Scientist: The target is a DUF2934 domain-containing protein from Rhodospirillales. Its site is a mostly helical surface, and the binder is a nanobody, numbered sequentially along its chain.

The target sequence is: MESAPIPVRLTLNESTAAALAEAADDLCSACDTDHFVAALDINHRLWLTLSRIASAKAWLDPNRHLADFVVSASRTAGRGLSDDKLEALVEINREVSKRLTSGRALPPIRQRAKLAWQERGRPYGVPLERWLIAEMERQAKAH

The starting nanobody is: QVQLVESGGGLVQPGRSLRLSCAASGYTSSLFFMAWYRQAPGKQRELVASIIGEDSTAYADSVKGRFTISRDNGKNTVYLQMNSLKPEDTAVYYCNVNTGGYWGQGTQVTVSS

Folding the sequences together gives this model.
Amino acid sequence: MESAPIPVRLTLNESTAAALAEAADDLCSACDTDHFVAALDINHRLWLTLSRIASAKAWLDPNRHLADFVVSASRTAGRGLSDDKLEALVEINREVSKRLTSGRALPPIRQRAKLAWQERGRPYGVPLERWLIAEMERQAKAH
Amino acid sequence: QVQLVESGGGLVQPGRSLRLSCAASGYTSSLFFMAWYRQAPGKQRELVASIIGEDSTAYADSVKGRFTISRDNGKNTVYLQMNSLKPEDTAVYYCNVNTGGYWGQGTQVTVSS
């Protein structure tokens, strides 16, 4: 007989750090145009949400110029996106993710994010990255 | 080893112009973000202008229309053209790249009669 699951809770910073890392990895590992375009669409949605949260909470980091650049570059469906700009998108995601952990290791945060998603997102057919974006929105409203 | 060297500061009268330069060296990755910050005595450091890639720019409201950030393609140098200088622009100006924690020594700009 299985016991009731123990809920895994993420903070806003943990959900955001995990989402940024997942999006960066997806951009790096896309094996064809369809996967790459889907990865760009997720990154676009992520940064729209992050920009709104950062503005509402008066965060100074990431700065607005970086956020606006990422949103704009992620909208292109890959057209006109140079290798240098793609590298910049990946590096921006990873740098912001690292700063949000405040020196904590990212792999345990990502594992907790995956466990939470397996319980509360995956059974409803929501992909991990989209589920994390929704978690960011819920967590920003709760505080 | 990363180095940032700012230059071009000085003492000028209000309404005059200065051009700041920053040379970045020791980076192994692309410089996707370059920016100018300034810090007046007793104030917090503030972002003045930034450039991403070749031509994506942003400015603080207090300098829009007066300051222009630019960079040399293929060189790791960023510039700040400062026109119509005001006493309120008096500060040490610092460059920053890739939002890193490394800062140069800065260059003093003093705007005074």

Colleague: Every structure and outcome we discuss is a computed prediction, plausible but unverified by measurement. Each trial is compared with the incumbent, the best design so far.

Scientist: In CDR1, binder Phe32 rests on target Ala88, Glu91 and Ile92. Is F32R deleterious to binding?

Colleague: No, it is predicted to be neutral, so the incumbent stays. Arginine forms salt bridges with target Asp84, Glu87 and Glu91 but leaves Ile92. Charge pairing may just offset the lost hydrophobic contact.

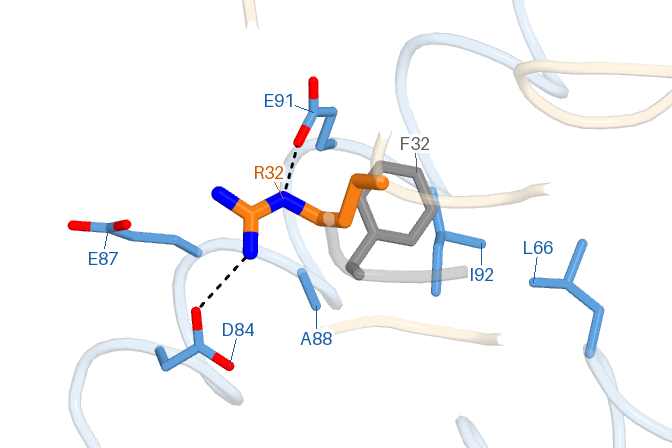
F32R is shown with the old side chain in gray, the new in orange, and target residues including Asp84, Glu87 and Glu91 in blue. Throughout, dashed lines are the polar contacts of just the one model drawn; some don't hold up in repeat predictions, and the text doesn't count them.

Scientist: Binder Ser29, also in CDR1, has no stable target contact. What happens with S29T?

Colleague: Predicted binding stays level, and the change is dropped. Threonine makes no lasting contact either, so its extra methyl probably adds little.

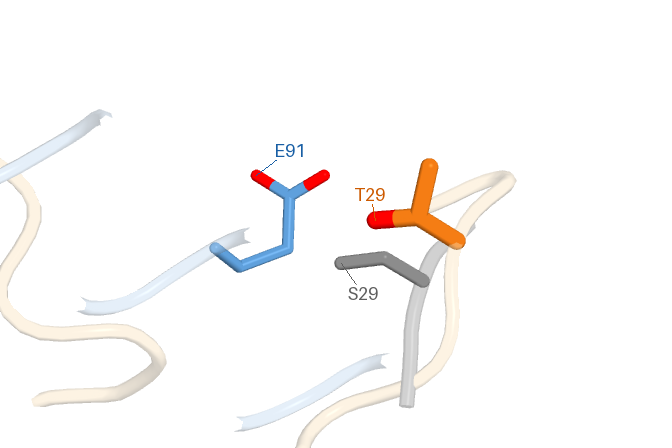
S29T is shown with target Glu91.

Scientist: F32P replaces the ring on target Ala88, Glu91 and Ile92, and I51P replaces a CDR2 residue grazing target His65. How does this variant stack up against the incumbent?

Colleague: Far behind on predicted binding, with no reliable placement on the target. Proline restricts the backbone and removes an amide hydrogen, so either change might distort the binding surface.

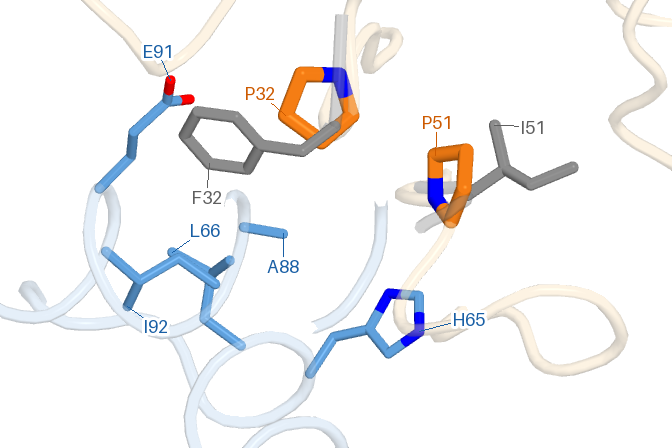
F32P and I51P are overlaid on the earlier design's pose, beside target His65, Ala88 and Ile92.

Scientist: Binder Ser30 brushes target Glu87, while binder Ser50 hydrogen-bonds to target His65, which binder Ile51 grazes. Would you expect S30T, S50A and I51R together to destabilise the complex?

Colleague: Yes, severe destabilisation is predicted, and no dependable arrangement emerges. Losing the Ser50 hydroxyl or introducing a long, charged arginine could be responsible, but the changes are not separated.

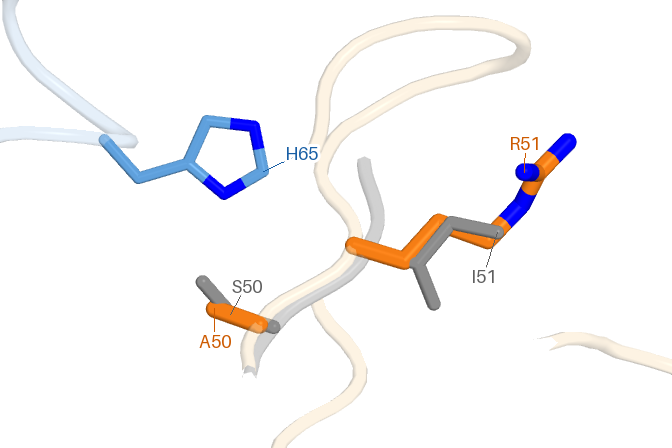
S50A and I51R are overlaid on the earlier design's pose, beside target His65.

Scientist: In CDR3, binder Thr99 hydrogen-bonds to target Arg99. Is T99L likely to hurt the interaction?

Colleague: No, it is predicted to help, and it joins the incumbent. Leucine lies against target Leu66 and Glu95, with a backbone hydrogen bond to Arg99. Its larger hydrophobic side chain probably fills this patch better. Elsewhere, binder Glu54 gains a backbone hydrogen bond with target Asp84, and binder Asp55 a salt bridge with target Lys85.

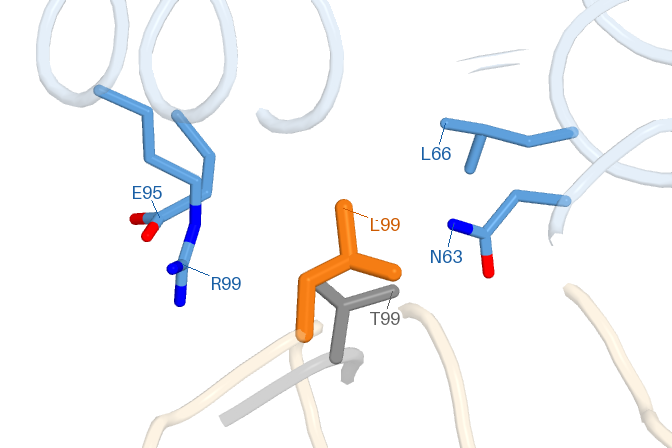
T99L is shown with target Leu66, Glu95 and Arg99.

Scientist: Binder Phe33 in CDR1 sits against target Leu66, and binder Thr57 in CDR2 skims target His65. Is F33Y with T57I deleterious?

Colleague: No, the pair is predicted to be advantageous, and both carry forward. Tyrosine keeps the Leu66 contact and adds a hydrogen bond to target Asn63, while isoleucine still only skims His65. The hydroxyl is a plausible cause, though it is not tested alone.

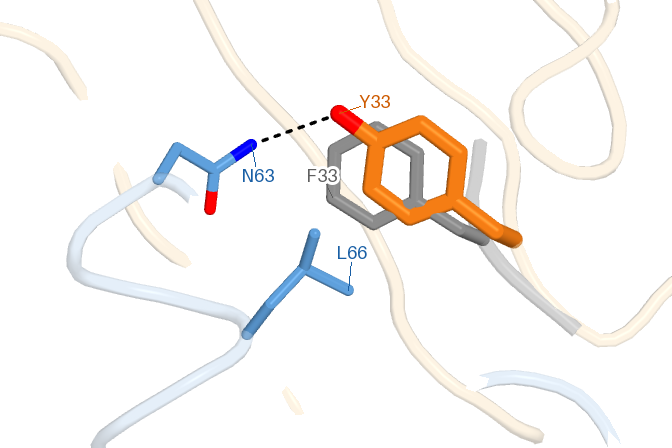
F33Y is shown with target Asn63 and Leu66.

Scientist: In CDR2, binder Ser56 hydrogen-bonds to target His65 through backbone and side chain and touches Phe69. Binder Ala58 rests on that same histidine. What happens with S56H and A58E?

Colleague: Predicted binding stays about level, so the incumbent holds. His56 touches target Phe69 but loses the hydrogen bonds, and Glu58 meets target His65 near the like-charged Asp68. Binder Leu47 and Ser50 replace binder Ile52 against His65, and binder Tyr37 bonds to target Asn63. Gains and losses may cancel.

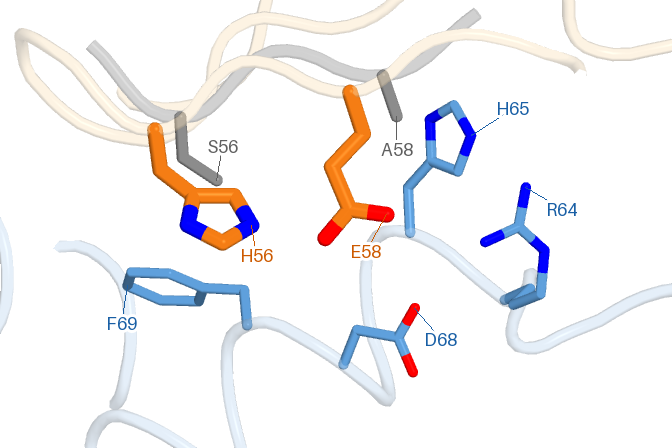
A58E and S56H are shown with target His65, Asp68 and Phe69.

Scientist: Take S56H and A58E again, at those His65 contacts, and add Y59R, where the CDR2 tyrosine has no persistent target contact. How does that compare with the incumbent?

Colleague: Far behind on predicted binding. Glu58 gains a salt bridge with target Arg64, but binder Ser30 loses a hydrogen bond to target Glu87. Only Y59R distinguishes this from the previous trial, so it appears costly here. Arg59 has no stable contact either, leaving the reason unclear.

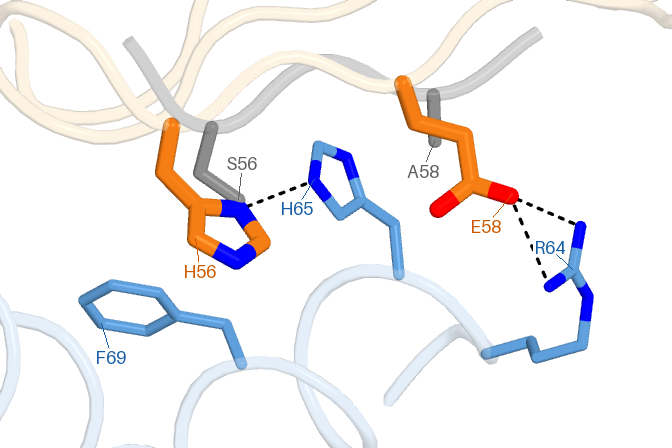
S56H and A58E are shown with target Arg64, His65 and Phe69.

Scientist: Binder Phe32 now covers target Ala88, Glu91, Ile92 and Glu95, and binder Leu99 meets target Leu66, Glu95 and Arg99. Would F32L with L99F destabilise the complex?

Colleague: Yes, the modelled complex is much less stable. Leu32 keeps only target Ala88 and Ile92, while Phe99 adds Ile92 and binder Tyr33 leaves target Leu66. Reduced coverage at 32 or crowding at 99 could explain it.

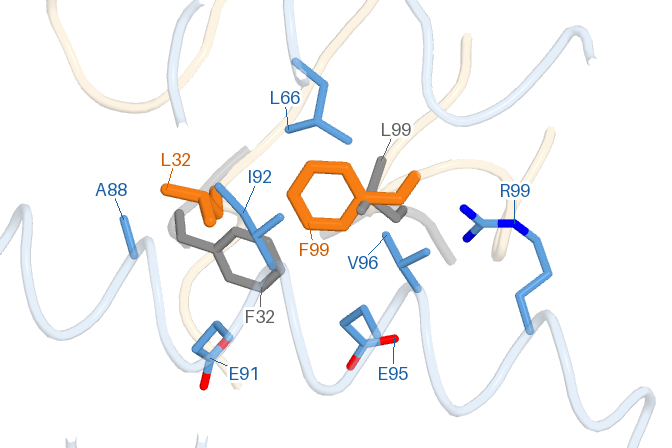
L99F and F32L are shown with target Leu66, Ala88, Ile92 and Glu95.

Scientist: Binder Ser56 bonds to target His65 and touches Phe69, while binder Ile57 skims His65 and binder Ala58 rests on it. Are S56H, I57T and A58E together likely to hurt?

Colleague: No, they are predicted to help, making a new incumbent. His56 lies on target Phe69, Thr57 has no stable contact, and binder Glu58, Leu47 and Ser50 surround target His65. The same design with Ile57 only draws level, so threonine seems preferable in this setting, though its contacts don't show why.

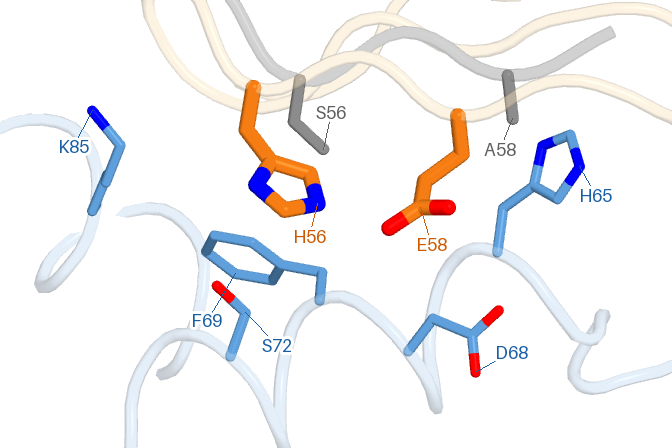
S56H and A58E are shown with target His65, Asp68, Phe69 and Ser72.

Scientist: Binder Glu58 lies on target His65, and binder Leu99 now nestles among target Leu66, Ile92 and Glu95. Is E58A with L99F deleterious?

Colleague: Yes, strongly so in the prediction. Phe99 reaches target Val96 and presses on Arg99 but leaves Ile92. Ala58 still touches target His65, while binder Leu47 and Ser50 no longer lean on it. Either change could contribute.

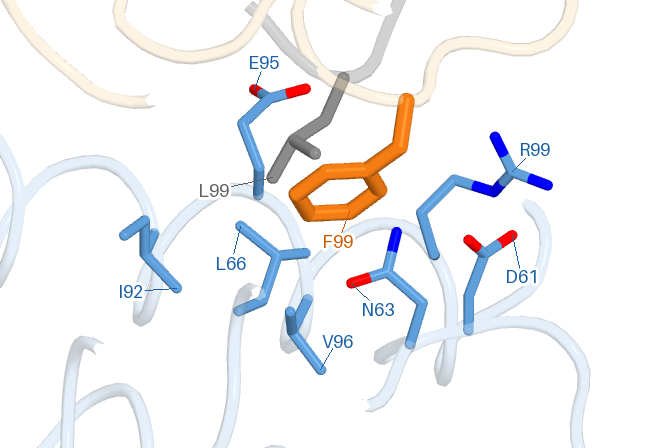
L99F is shown with target Leu66, Ile92, Val96 and Arg99.

Scientist: Binder Glu58 meets target His65 close to the negative charge of Asp68. What happens with E58Y alone?

Colleague: Predicted binding deteriorates sharply, despite removal of the like charge. Tyrosine touches His65, but binder Leu47 and Ser50 lose their packing there, and Leu47 also leaves target Asn63. Binder Ile52 gains contacts, apparently without compensating. Glutamate may support a better arrangement around the histidine.

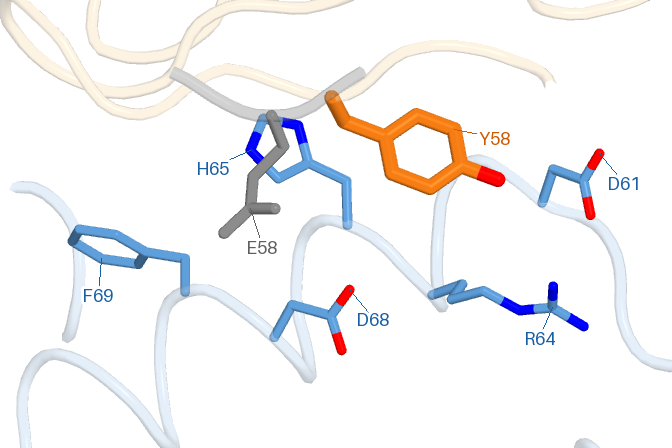
E58Y is shown with target Arg64, His65 and Asp68.

Scientist: Binder Ser30 hydrogen-bonds to target Glu87, and binder Leu99 sits among target Leu66, Ile92 and Glu95. How does S30Y with L99W stack up?

Colleague: Far behind the incumbent on predicted binding, with no trustworthy bound position. Both changes add bulky rings, and either might overcrowd the interface.

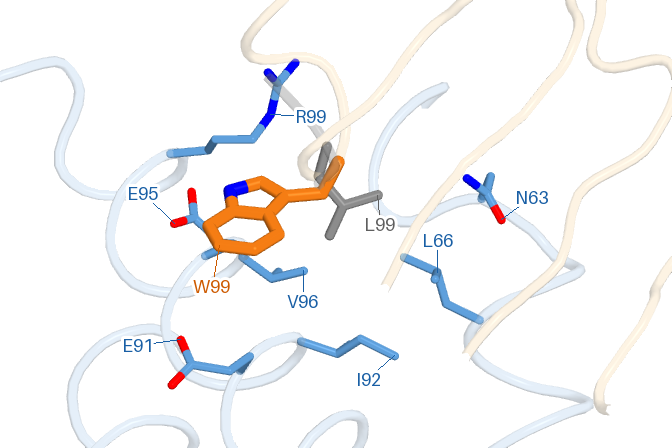
L99W is overlaid on the earlier design's pose, beside target Leu66, Ile92 and Glu95.

Scientist: In CDR2, binder Glu54 touches the like-charged target Asp84 and makes a backbone hydrogen bond with it. Binder Leu99 still occupies its Leu66 and Ile92 patch. Would E54I with L99E destabilise the complex?

Colleague: Yes, a large loss of stability is expected. Ile54 keeps the Asp84 contacts. Glu99 gains a hydrogen bond to target Asn63 and a salt bridge with Arg99, but leaves Ile92 and Glu95. Burying a charge beside target Leu66 may cost more than those bonds return, though E54I could contribute too.

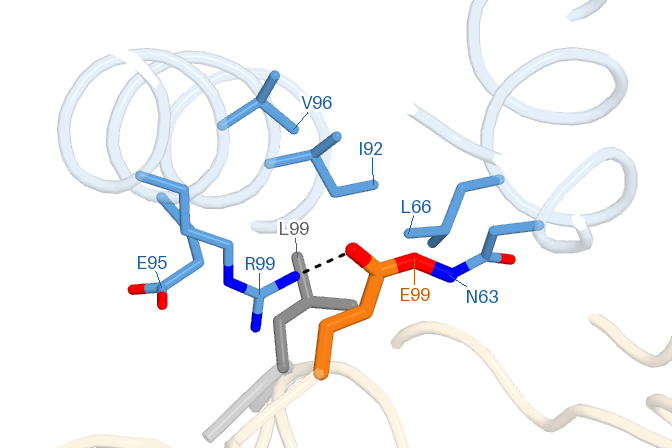
L99E is shown with target Asn63, Leu66 and Arg99.

Scientist: Binder Glu54, His56 and Glu58 touch target Asp84, Phe69 and His65, respectively. Are E54D, H56G and E58A together likely to hurt?

Colleague: Yes, they are predicted to hurt badly. Asp54 loses hold of target Asp84, and Gly56 leaves target Phe69, merely grazing His65. Ala58 stays on that histidine, but binder Leu47 comes away. Shortening these side chains together probably leaves CDR2 fitting too loosely.

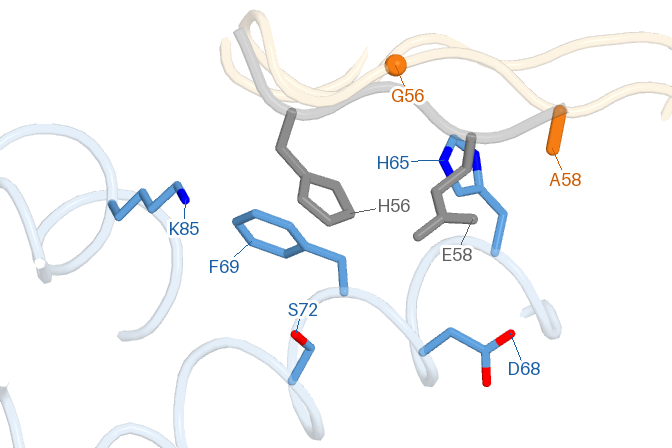
E58A and H56G are shown with target His65, Asp68 and Phe69.

Scientist: Which design is best overall?

Colleague: The one carrying F33Y, S56H, A58E and T99L, with position 57 back to threonine. Its predicted binding is far better than the start's, and its interface is modelled with confidence.

Its sequence is: QVQLVESGGGLVQPGRSLRLSCAASGYTSSLFYMAWYRQAPGKQRELVASIIGEDHTEYADSVKGRFTISRDNGKNTVYLQMNSLKPEDTAVYYCNVNLGGYWGQGTQVTVSS

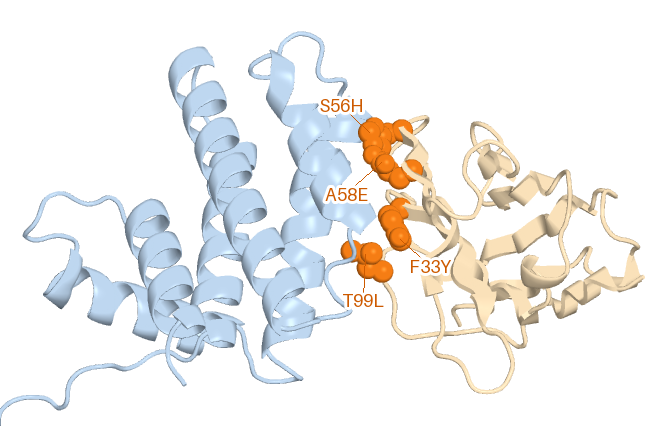
The final complex is shown with the target in pale blue, the binder in pale orange, and side chains differing from the start as orange spheres.

Scientist: What does this target want from a binder?

Colleague: The predictions favor a medium-sized hydrophobic residue, leucine, at binder position 99, against target Leu66, Ile92 and Glu95. In CDR1, Phe32 covers target Ala88, Glu91 and Ile92, though arginine does about as well in the starting design. Binder Tyr33 offers a ring to target Leu66 and a hydroxyl to Asn63, and the binder's small, polar Ser30 bonds to target Glu87.

In CDR2, they favor His56 on target Phe69 and Glu58 on target His65, with threonine between them. Binder Leu47 and Ser50 add packing on His65, while binder Glu54 and Asp55 engage target Asp84 and Lys85.

They disfavor tyrosine at binder position 58 and, alongside His56 and Glu58, arginine at 59. With less certainty, since these come in combinations, they disfavor aromatic or acidic residues at 99, proline at 32 or 51, and shortened CDR2 side chains. Here, an added salt bridge or a removed like charge does not by itself signal better predicted binding.